# Designing a minibinder against 6-carboxy-5,6,7,8-tetrahydropterin synthase

The target was 6-carboxy-5,6,7,8-tetrahydropterin synthase from Gammaproteobacteria.

Target sequence: MTYQITKTFKLDMGHRTWNQDMRKGRGKEFYSDDMPYPYNKCANLHGHSLLVSVTLSSKTVDRQNFVMDTDLFKAPFQKIIDQMDHSFIVDRNDPLYPDIRKIVEKDNLRLYVVDFSPSFEGLAKYFYGCMKDIIGSTEHGEEIEVREVTVTGEHMTVEARYGIS

Starting minibinder: GLSSLASLQLGDSMTAEEARKIYRAALRKVKEELSGAESRRIMRELRADLLAFLIRLKHGAEVIFPRRQ

This is the structural model for those sequences.
Amino acid sequence: MTYQITKTFKLDMGHRTWNQDMRKGRGKEFYSDDMPYPYNKCANLHGHSLLVSVTLSSKTVDRQNFVMDTDLFKAPFQKIIDQMDHSFIVDRNDPLYPDIRKIVEKDNLRLYVVDFSPSFEGLAKYFYGCMKDIIGSTEHGEEIEVREVTVTGEHMTVEARYGIS
Amino acid sequence: GLSSLASLQLGDSMTAEEARKIYRAALRKVKEELSGAESRRIMRELRADLLAFLIRLKHGAEVIFPRRQ
Repeated sequence: MTYQITKTFKLDMGHRTWNQDMRKGRGKEFYSDDMPYPYNKCANLHGHSLLVSVTLSSKTVDRQNFVMDTDLFKAPFQKIIDQMDHSFIVDRNDPLYPDIRKIVEKDNLRLYVVDFSPSFEGLAKYFYGCMKDIIGSTEHGEEIEVREVTVTGEHMTVEARYGIS
Repeated sequence: GLSSLASLQLGDSMTAEEARKIYRAALRKVKEELSGAESRRIMRELRADLLAFLIRLKHGAEVIFPRRQ
């Protein structure tokens, strides 16, 4: 039996997913090598209002029945979220990355650069790793488990999870 | 008035060791100049800044910041 707590963070961001394999479950007529703009809407530059939820677990609680002081991990995770919030997240390998970088540099704007496709699933995995590192930096790192991260779209119809089943 | 102590000035080309040195110096200055709840709040923010930086380095992420920090 474990105690669990979930903390939710809001994230408004822009992104795109430029290299999805659209042939999986689809015929060739939906895309081709000669069409640089895929039929998949997600290849457009677009944005979401996301909820990022992190679940921690422990077999024990402190003398006031807390799994962990939420402020201890909230501040560093919020710093990571703030660097993406109201901003664009780009895959360094995206063919548009050099152009997007020029746009933000021209007007002295912020850009968050990653080495993976920033899909909801990709972000969930990234945030899971971030939280594991944050928890591992605390004196409770051996006792507290990061169980999962979920990334939920603004319509609540799509939710991506990464973590322990 | 020590609002300049509330955040770390960490550049994108900094190593983890350099960032930790800046953090330790900032932490020492806060402990010398402040006390009580304000000191604890600022130290928590400095730790959060350092961790966010180190985590970005570890995961190969990068932030392009506005030129004037």

Every structure and change in binding described here was computed by a structure prediction model, not measured.

## Helix 1, helix 2 and the N-terminal loop

The first variant changed Ile22 to Arg in the binder's helix 1 and was predicted to be tolerated. Neither side chain made lasting contact with the target, so the new charge had no evident partner. The starting design remained the current lead.

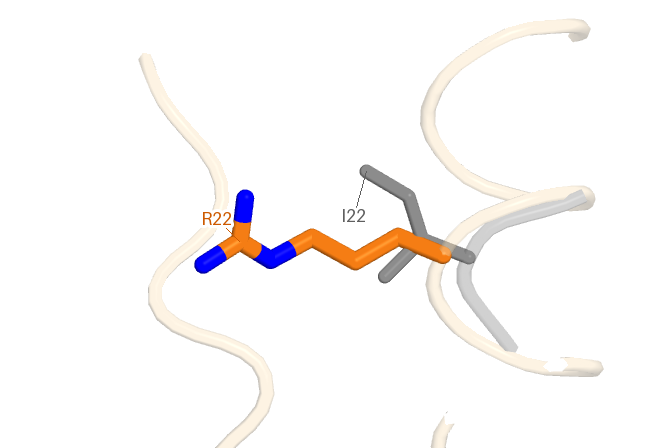
Ile22 to Arg, with no target residue near enough to draw; close-ups show the old side chain in gray, the new in orange and target residues in blue. Dashes in these pictures mark polar contacts in a single prediction; only those that persist from model to model count as bonds in the text.

Arg44 to Val, in helix 2, left predicted binding about the same. Arginine had only grazed the target's Asp71, whereas valine rested against it, and the binder's Arg47 gained contacts with target residues Leu72 and Thr138. These additions brought no clear benefit, and the substitution was not kept.

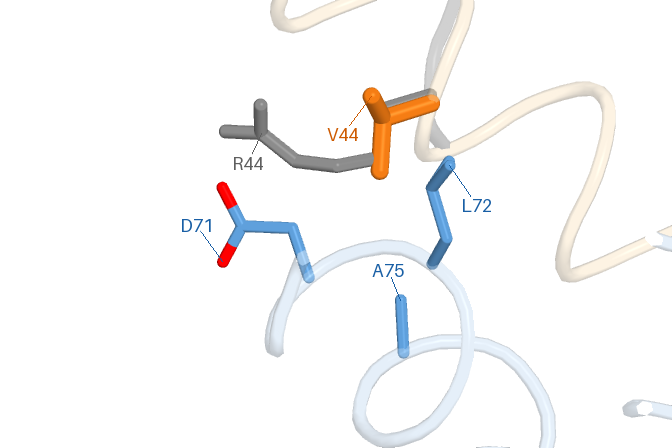
Arg44 to Val, with target residues Asp71, Leu72 and Ala75.

Ser7 to His, in the N-terminal loop, was also predicted to be neutral. Serine had no persistent contact, and histidine merely brushed the target's Lys79, probably too lightly to matter. The current lead was unchanged.

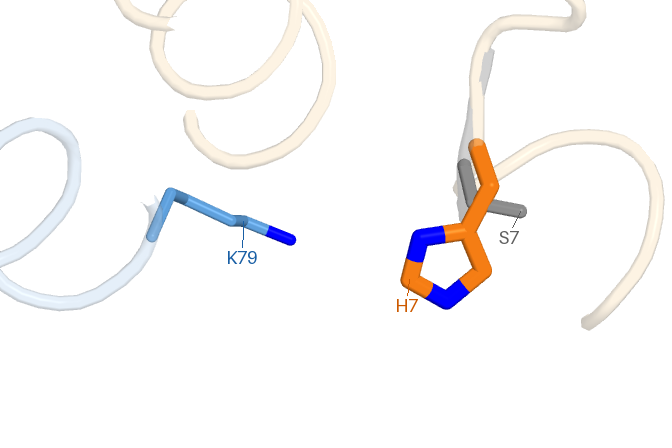
Ser7 to His, with the target's Lys79.

## Helix 2, the turn and the strand

Ala61 to Ile, in the turn between helix 2 and the strand, was tolerated in the prediction but not adopted. Alanine lay against the target's Tyr112 and Tyr126, and isoleucine also reached its Val114. Nearby, the binder's Glu62 gained packing with the target's Val113, while the binder's Val63 lost the target's Arg110. The turn apparently had room for a larger aliphatic group without profiting from it.

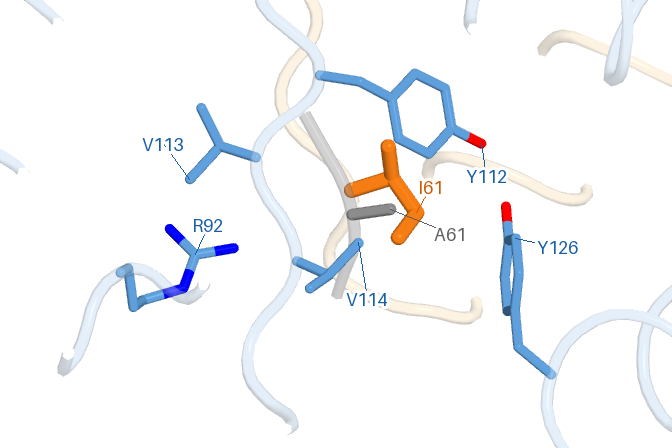
Ala61 to Ile, with target residues Tyr112, Val114 and Tyr126.

The next variant combined Arg47 to Tyr and Ala48 to Val in helix 2 with Phe65 to Glu just past the strand. By the model, it was about as likely to bind as the current lead, which stayed. Tyrosine kept the hydrogen bond to the target's Ser137 but dropped the one to its Leu72 backbone. Valine covered the same target residues as alanine: Ala75, Pro76 and Lys79. Glutamate turned a faint contact with the target's Gln83 into a hydrogen bond, while the binder's Glu45 lost its salt bridge to the target's Lys79. Gains and losses may have balanced.

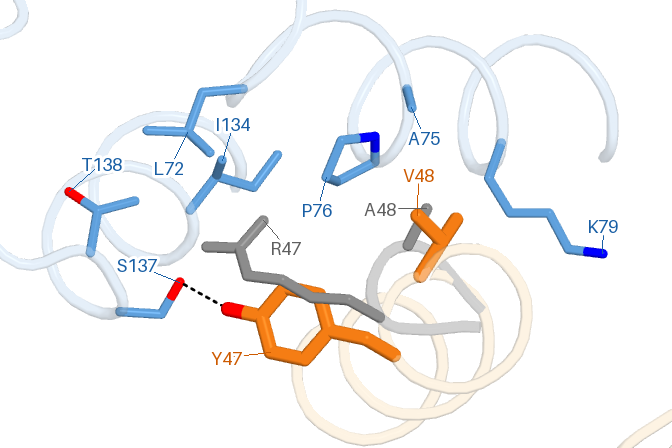
Arg47 to Tyr and Ala48 to Val, with target residues Leu72, Ala75, Pro76, Lys79 and Ser137.

Ala48 to Met, Glu62 to Asp in the strand and Pro66 to Asn in the following loop were together predicted to be damaging and were dropped. Methionine gave up the target's Ala75. The shorter aspartate kept its backbone hydrogen bond to the target's Val113 but lost the salt bridge to its Arg92. Proline had nestled against the target's Asn108 and Arg110, whereas asparagine only skimmed Asn108. The binder's Phe65 picked up that Arg110 contact, but its Arg47 lost the bond to the target's Ser137. No single substitution could be blamed.

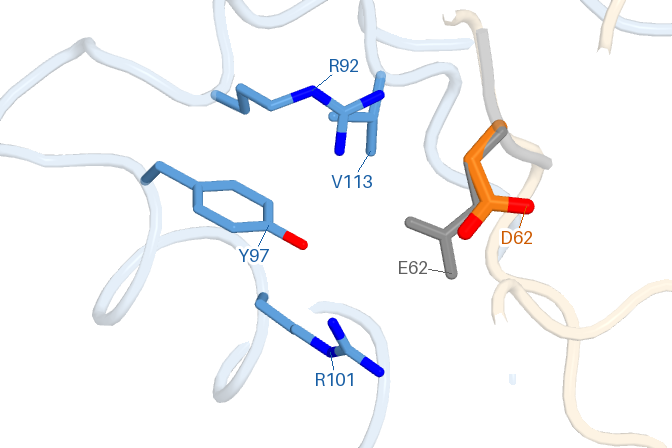
Glu62 to Asp, with target residues Arg92, Arg101 and Val113.

Arg56 to Tyr, in helix 2, made the binder far less likely to bind, by the model, and was discarded. Arginine had leaned on the target's Tyr112; with tyrosine, the binder could not be placed reliably. A broad, rigid ring may have fitted poorly where a flexible chain had lain.

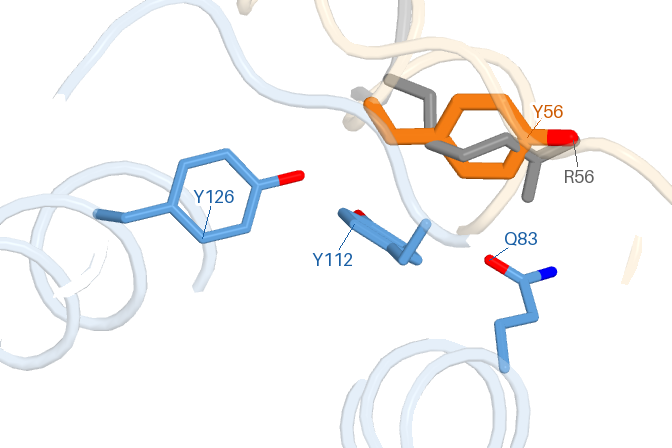
Arg56 to Tyr, with target residues Gln83, Tyr112 and Tyr126.

A variant carrying His59 to Phe at the end of helix 2, Val63 to Met in the strand and Arg68 to Leu in the tail was predicted to be damaging, so the current lead stood. Like histidine, phenylalanine lay against the target's Tyr126 and Gly129, but it could not donate histidine's hydrogen bond to the target's Asp133. Methionine held the target's Gln83 and Tyr112 but lost its Arg110, and leucine gave up a glancing contact with its Asn108. The binder's Leu51 gained the target's Ile134, while Arg47 again lost its Ser137 partner. Placing a nonpolar ring against a carboxylate was one plausible cost.

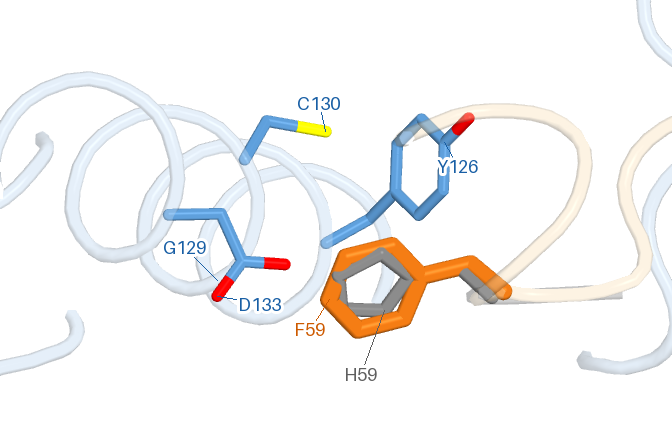
His59 to Phe, with target residues Tyr126, Gly129 and Asp133.

Alone, Glu62 to Ala was predicted to be tolerated, though it was not kept. The salt bridge to the target's Arg92 disappeared, but the backbone hydrogen bond to its Val113 survived. This strand position therefore seemed to work mainly through its backbone, and the lost salt bridge was unlikely to explain the earlier Asp62 variant by itself.

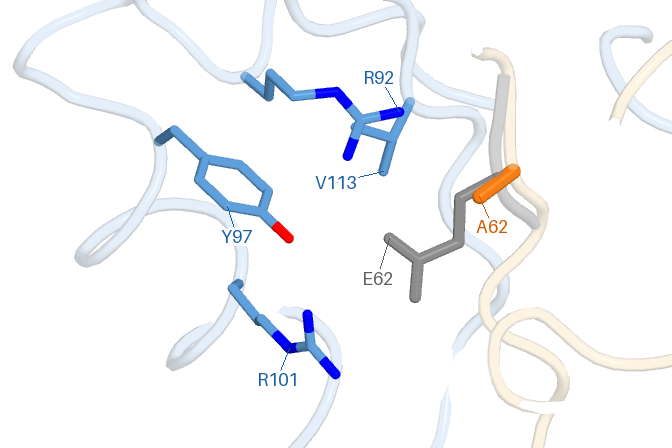
Glu62 to Ala, with target residues Arg92, Arg101 and Val113.

For Ala61 to Trp, the prediction was severely damaging, and the current lead stayed. Alanine had tucked against the target's Tyr112 and Tyr126, but tryptophan yielded no dependable bound arrangement. Since isoleucine had fitted, the indole ring probably exceeded the available space.

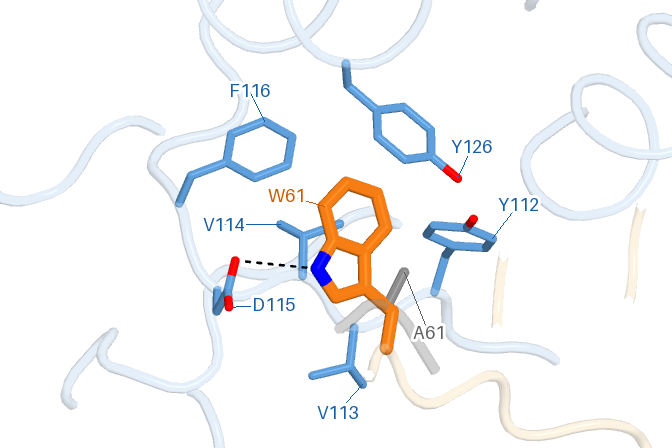
Ala61 to Trp, with target residues Tyr112, Val114 and Tyr126.

## The end of helix 2 and its neighbors

Gly11 to Phe in the N-terminal loop, Ile22 to Arg and His59 to Arg were jointly predicted to be advantageous. This variant became the current lead, carrying all three forward. Positions 11 and 22 stayed clear of the target before and after. Arg59 preserved the packing against the target's Tyr126 and Gly129, added a hydrogen bond to the Gly129 backbone, and replaced histidine's hydrogen bond to the target's Asp133 with a salt bridge. Arginine suited this patch chemically, offering a hydrocarbon stem for packing and a positive tip for the carboxylate. It was the likeliest contributor, although an indirect effect of Phe11 or Arg22 could not be excluded.

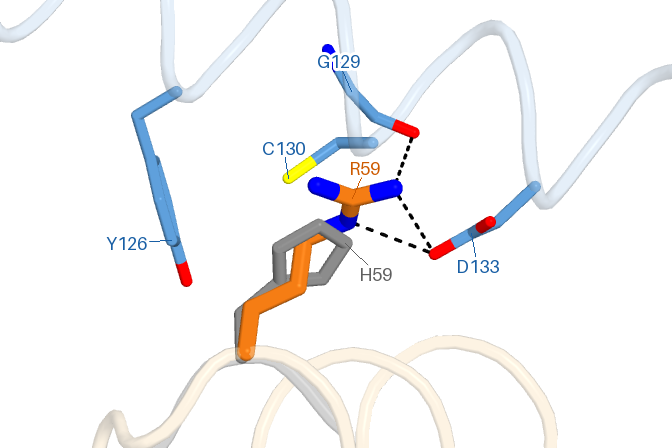
His59 to Arg, with target residues Tyr126, Gly129 and Asp133.

Combining Ala52 to Phe in helix 2, Ala61 to Met and Arg67 to Trp in the tail left the binder much less likely to bind, by the model. None was retained. Phenylalanine pressed on the target's Lys79, Ile80 and Gln83, where alanine had made only light contact, and the binder's Arg47 gained the target's Leu72 and Thr138. However, methionine lost the target's Tyr112, and tryptophan lost the backbone hydrogen bond to its Asn108. The binder's Arg56 and Pro66 also parted from target residues Tyr112 and Arg110, respectively. The added bulk may have loosened the turn and tail.

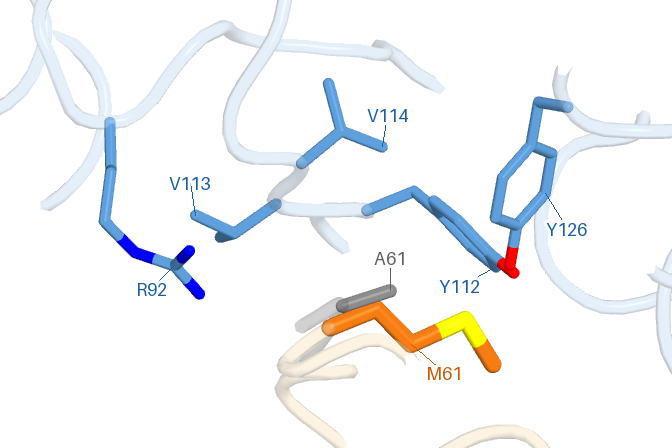
Ala61 to Met, with target residues Tyr112, Val114 and Tyr126.

Arg44 to His, Asp49 to Phe in helix 2 and Val63 to Leu formed a variant that was predicted to be damaging and was set aside. Histidine traded a marginal contact with the target's Asp71 for one with its Leu72. Phenylalanine still touched the target's Lys79 but could not form aspartate's salt bridge. Leucine kept the target's Gln83 while losing its Arg110 and Tyr112. As with methionine, a longer side chain at 63 covered less of the target, hinting that compact valine, a good strand former, fitted better.

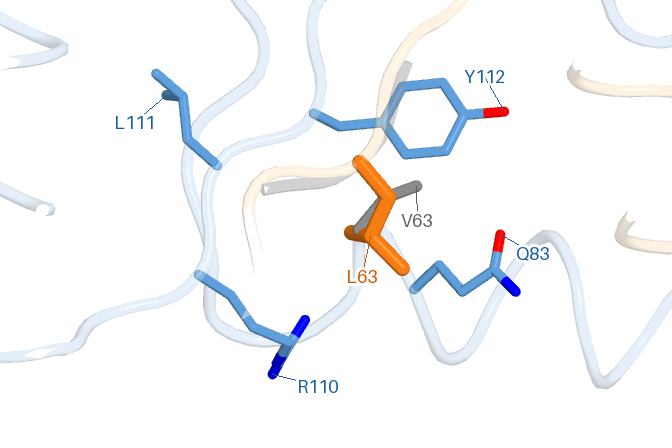
Val63 to Leu, with target residues Gln83, Arg110 and Tyr112.

## The face of helix 2

Glu45 to Gln made little difference to predicted binding and was not adopted. Removing the charge ended the salt bridge with the target's Lys79, and packing against that lysine shifted from the binder's Ala48 to its Ala52. The bridge seemed dispensable, perhaps because the binder's Asp49 still paired with the same lysine.

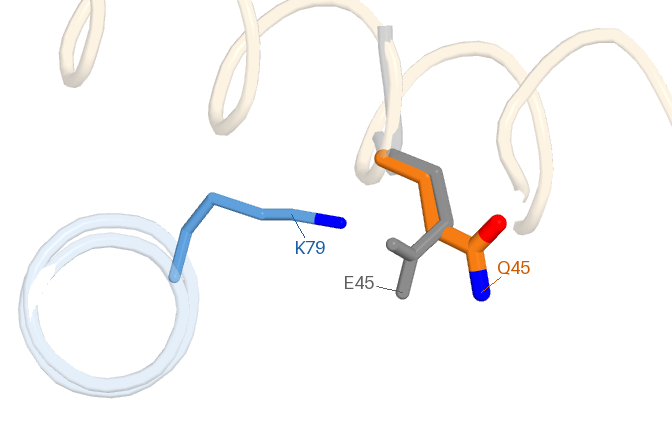
Glu45 to Gln, with the target's Lys79.

With Ala48 to Glu, Leu51 to Ser and Arg56 to Val, all in helix 2, the binder was less likely to bind, by the model, and the current lead held. Glutamate kept the target's Lys79 but lost its Ala75 and Pro76, and serine abandoned leucine's contact with that proline. Valine touched the target's Ile80 instead of its Tyr112. The binder's Glu62 also lost a salt bridge that it had made to the target's Arg101 in the current lead. Polar groups probably suited the nonpolar Ala75–Pro76 patch poorly, though their effect was not isolated.

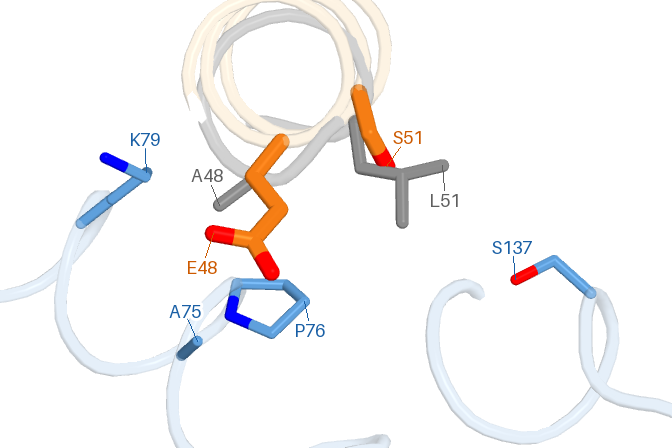
Ala48 to Glu and Leu51 to Ser, with target residues Ala75, Pro76 and Lys79.

The model predicted heavy damage from Arg44 to Pro, Lys58 to Val in helix 2 and Ile64 to Val in the strand, and none was carried forward. Proline lost a faint contact with the target's Asp71 and may have distorted the helix. Val58 surrendered both packing and a salt bridge with the target's Asp133. Val64 kept its packing and backbone hydrogen bond with the target's Leu111 but no longer reached its Arg101. Any of these could have contributed.

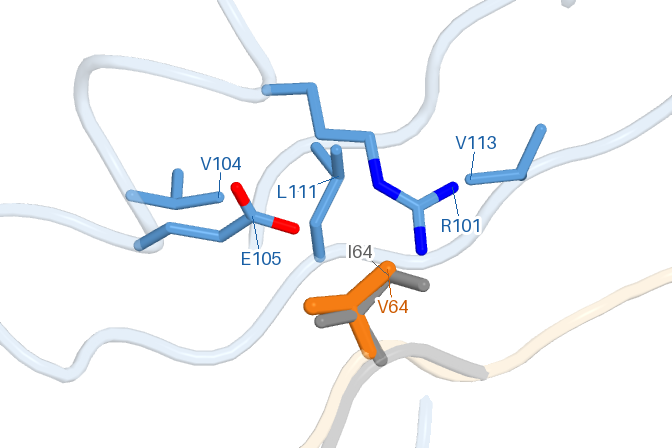
Ile64 to Val, with target residues Arg101 and Leu111.

Arg56 to Met was predicted to be advantageous and joined the current lead. Arginine had lain against the target's Tyr112, whereas methionine spanned both Tyr112 and the target's Ile80. The binder's Ala52 also settled onto Ile80, and the gain came despite Glu62 losing its bridge to the target's Arg101. A slender, flexible, nonpolar chain seemed to suit this site: valine had reached only Ile80, and tyrosine was probably too bulky.

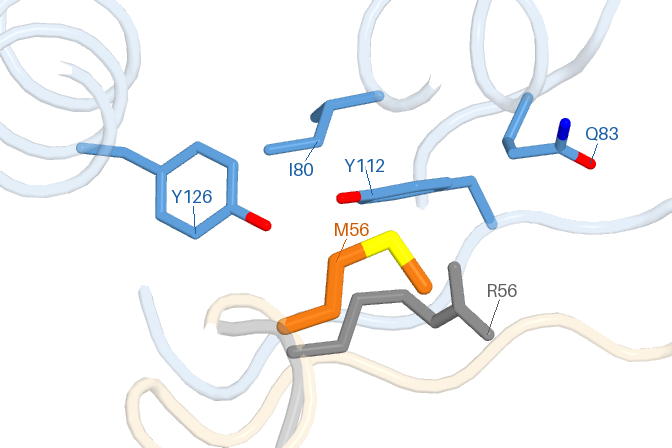
Arg56 to Met, with target residues Ile80, Tyr112 and Tyr126.

Ile55 to Thr, in helix 2, was tolerated according to the model, leaving the current lead in place. Threonine kept the target's Ile80 and Cys130 but lost its Asp133 and Ile134. The binder's Leu51 and Arg59 also lost target residues Ser137 and Cys130, respectively. The contacts did not explain why this thinner packing cost so little.

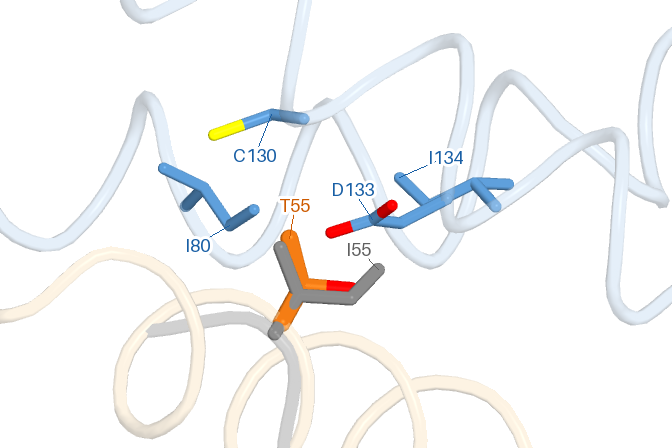
Ile55 to Thr, with target residues Ile80, Cys130, Asp133 and Ile134.

Glu45 to Leu, Ile55 to Lys and Lys58 to Leu together were predicted to be severely damaging and were not kept. The model found no convincing placement for the binder. The old side chains had supplied salt bridges to the target's Lys79 and Asp133, along with packing among its Ile80, Cys130 and Ile134. Because neutralizing position 45 had been tolerated, the likelier causes were a charge in the nonpolar site at 55 and the missing charge at 58.

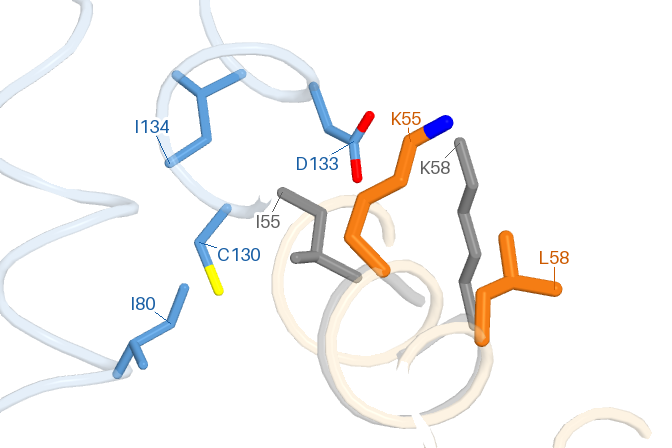
Ile55 to Lys and Lys58 to Leu, with target residues Ile80, Cys130, Asp133 and Ile134.

## What the target wants from a binder

The best design carried Gly11 to Phe, Ile22 to Arg, Arg56 to Met and His59 to Arg. It was more likely to bind than the starting design, by the model, and its interface was predicted with confidence.

Final sequence: GLSSLASLQLFDSMTAEEARKRYRAALRKVKEELSGAESRRIMRELRADLLAFLIMLKRGAEVIFPRRQ

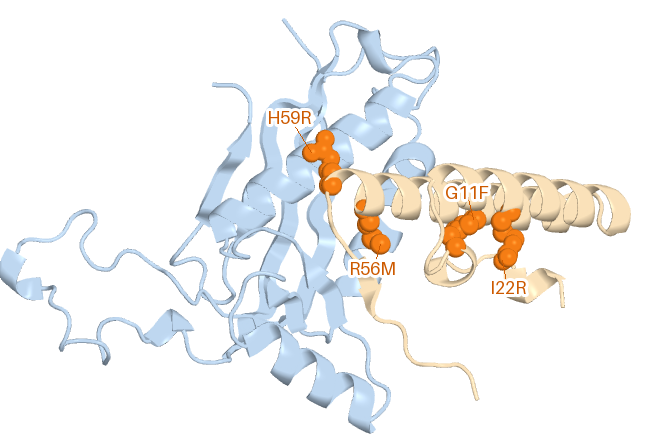
The final complex, with the target in pale blue, the binder in pale orange and side chains that differ from the start as orange spheres.

The predictions favored a nonpolar helix face. The binder's Ala48, Leu51, Ala52 and Ile55 covered target residues Ala75, Pro76, Ile80, Cys130 and Ile134, with valine tolerated at 48 and threonine at 55. The clearest single gain was flexible Met56, linking the target's Ile80 and Tyr112. At the end of the helix, positive side chains at binder positions 58 and 59 appeared to suit the target's Asp133, although neither position was varied alone.

Beyond the helix, the predictions favored alanine or isoleucine at binder position 61 and a strand whose backbone paired with the target's Leu111 and Val113. The binder's Val63, Ile64 and Pro66 supplied packing there, and the Arg67 backbone bonded to the target's Asn108. The salt bridges from binder positions 45 and 62 were individually expendable.

The clearest things to avoid were tyrosine at binder position 56 and tryptophan at 61. On the weaker evidence of combined substitutions, the predictions also disfavored a charge at 55, polar residues at 48 and 51, nonpolar residues at 58 and 59, and longer side chains at 63.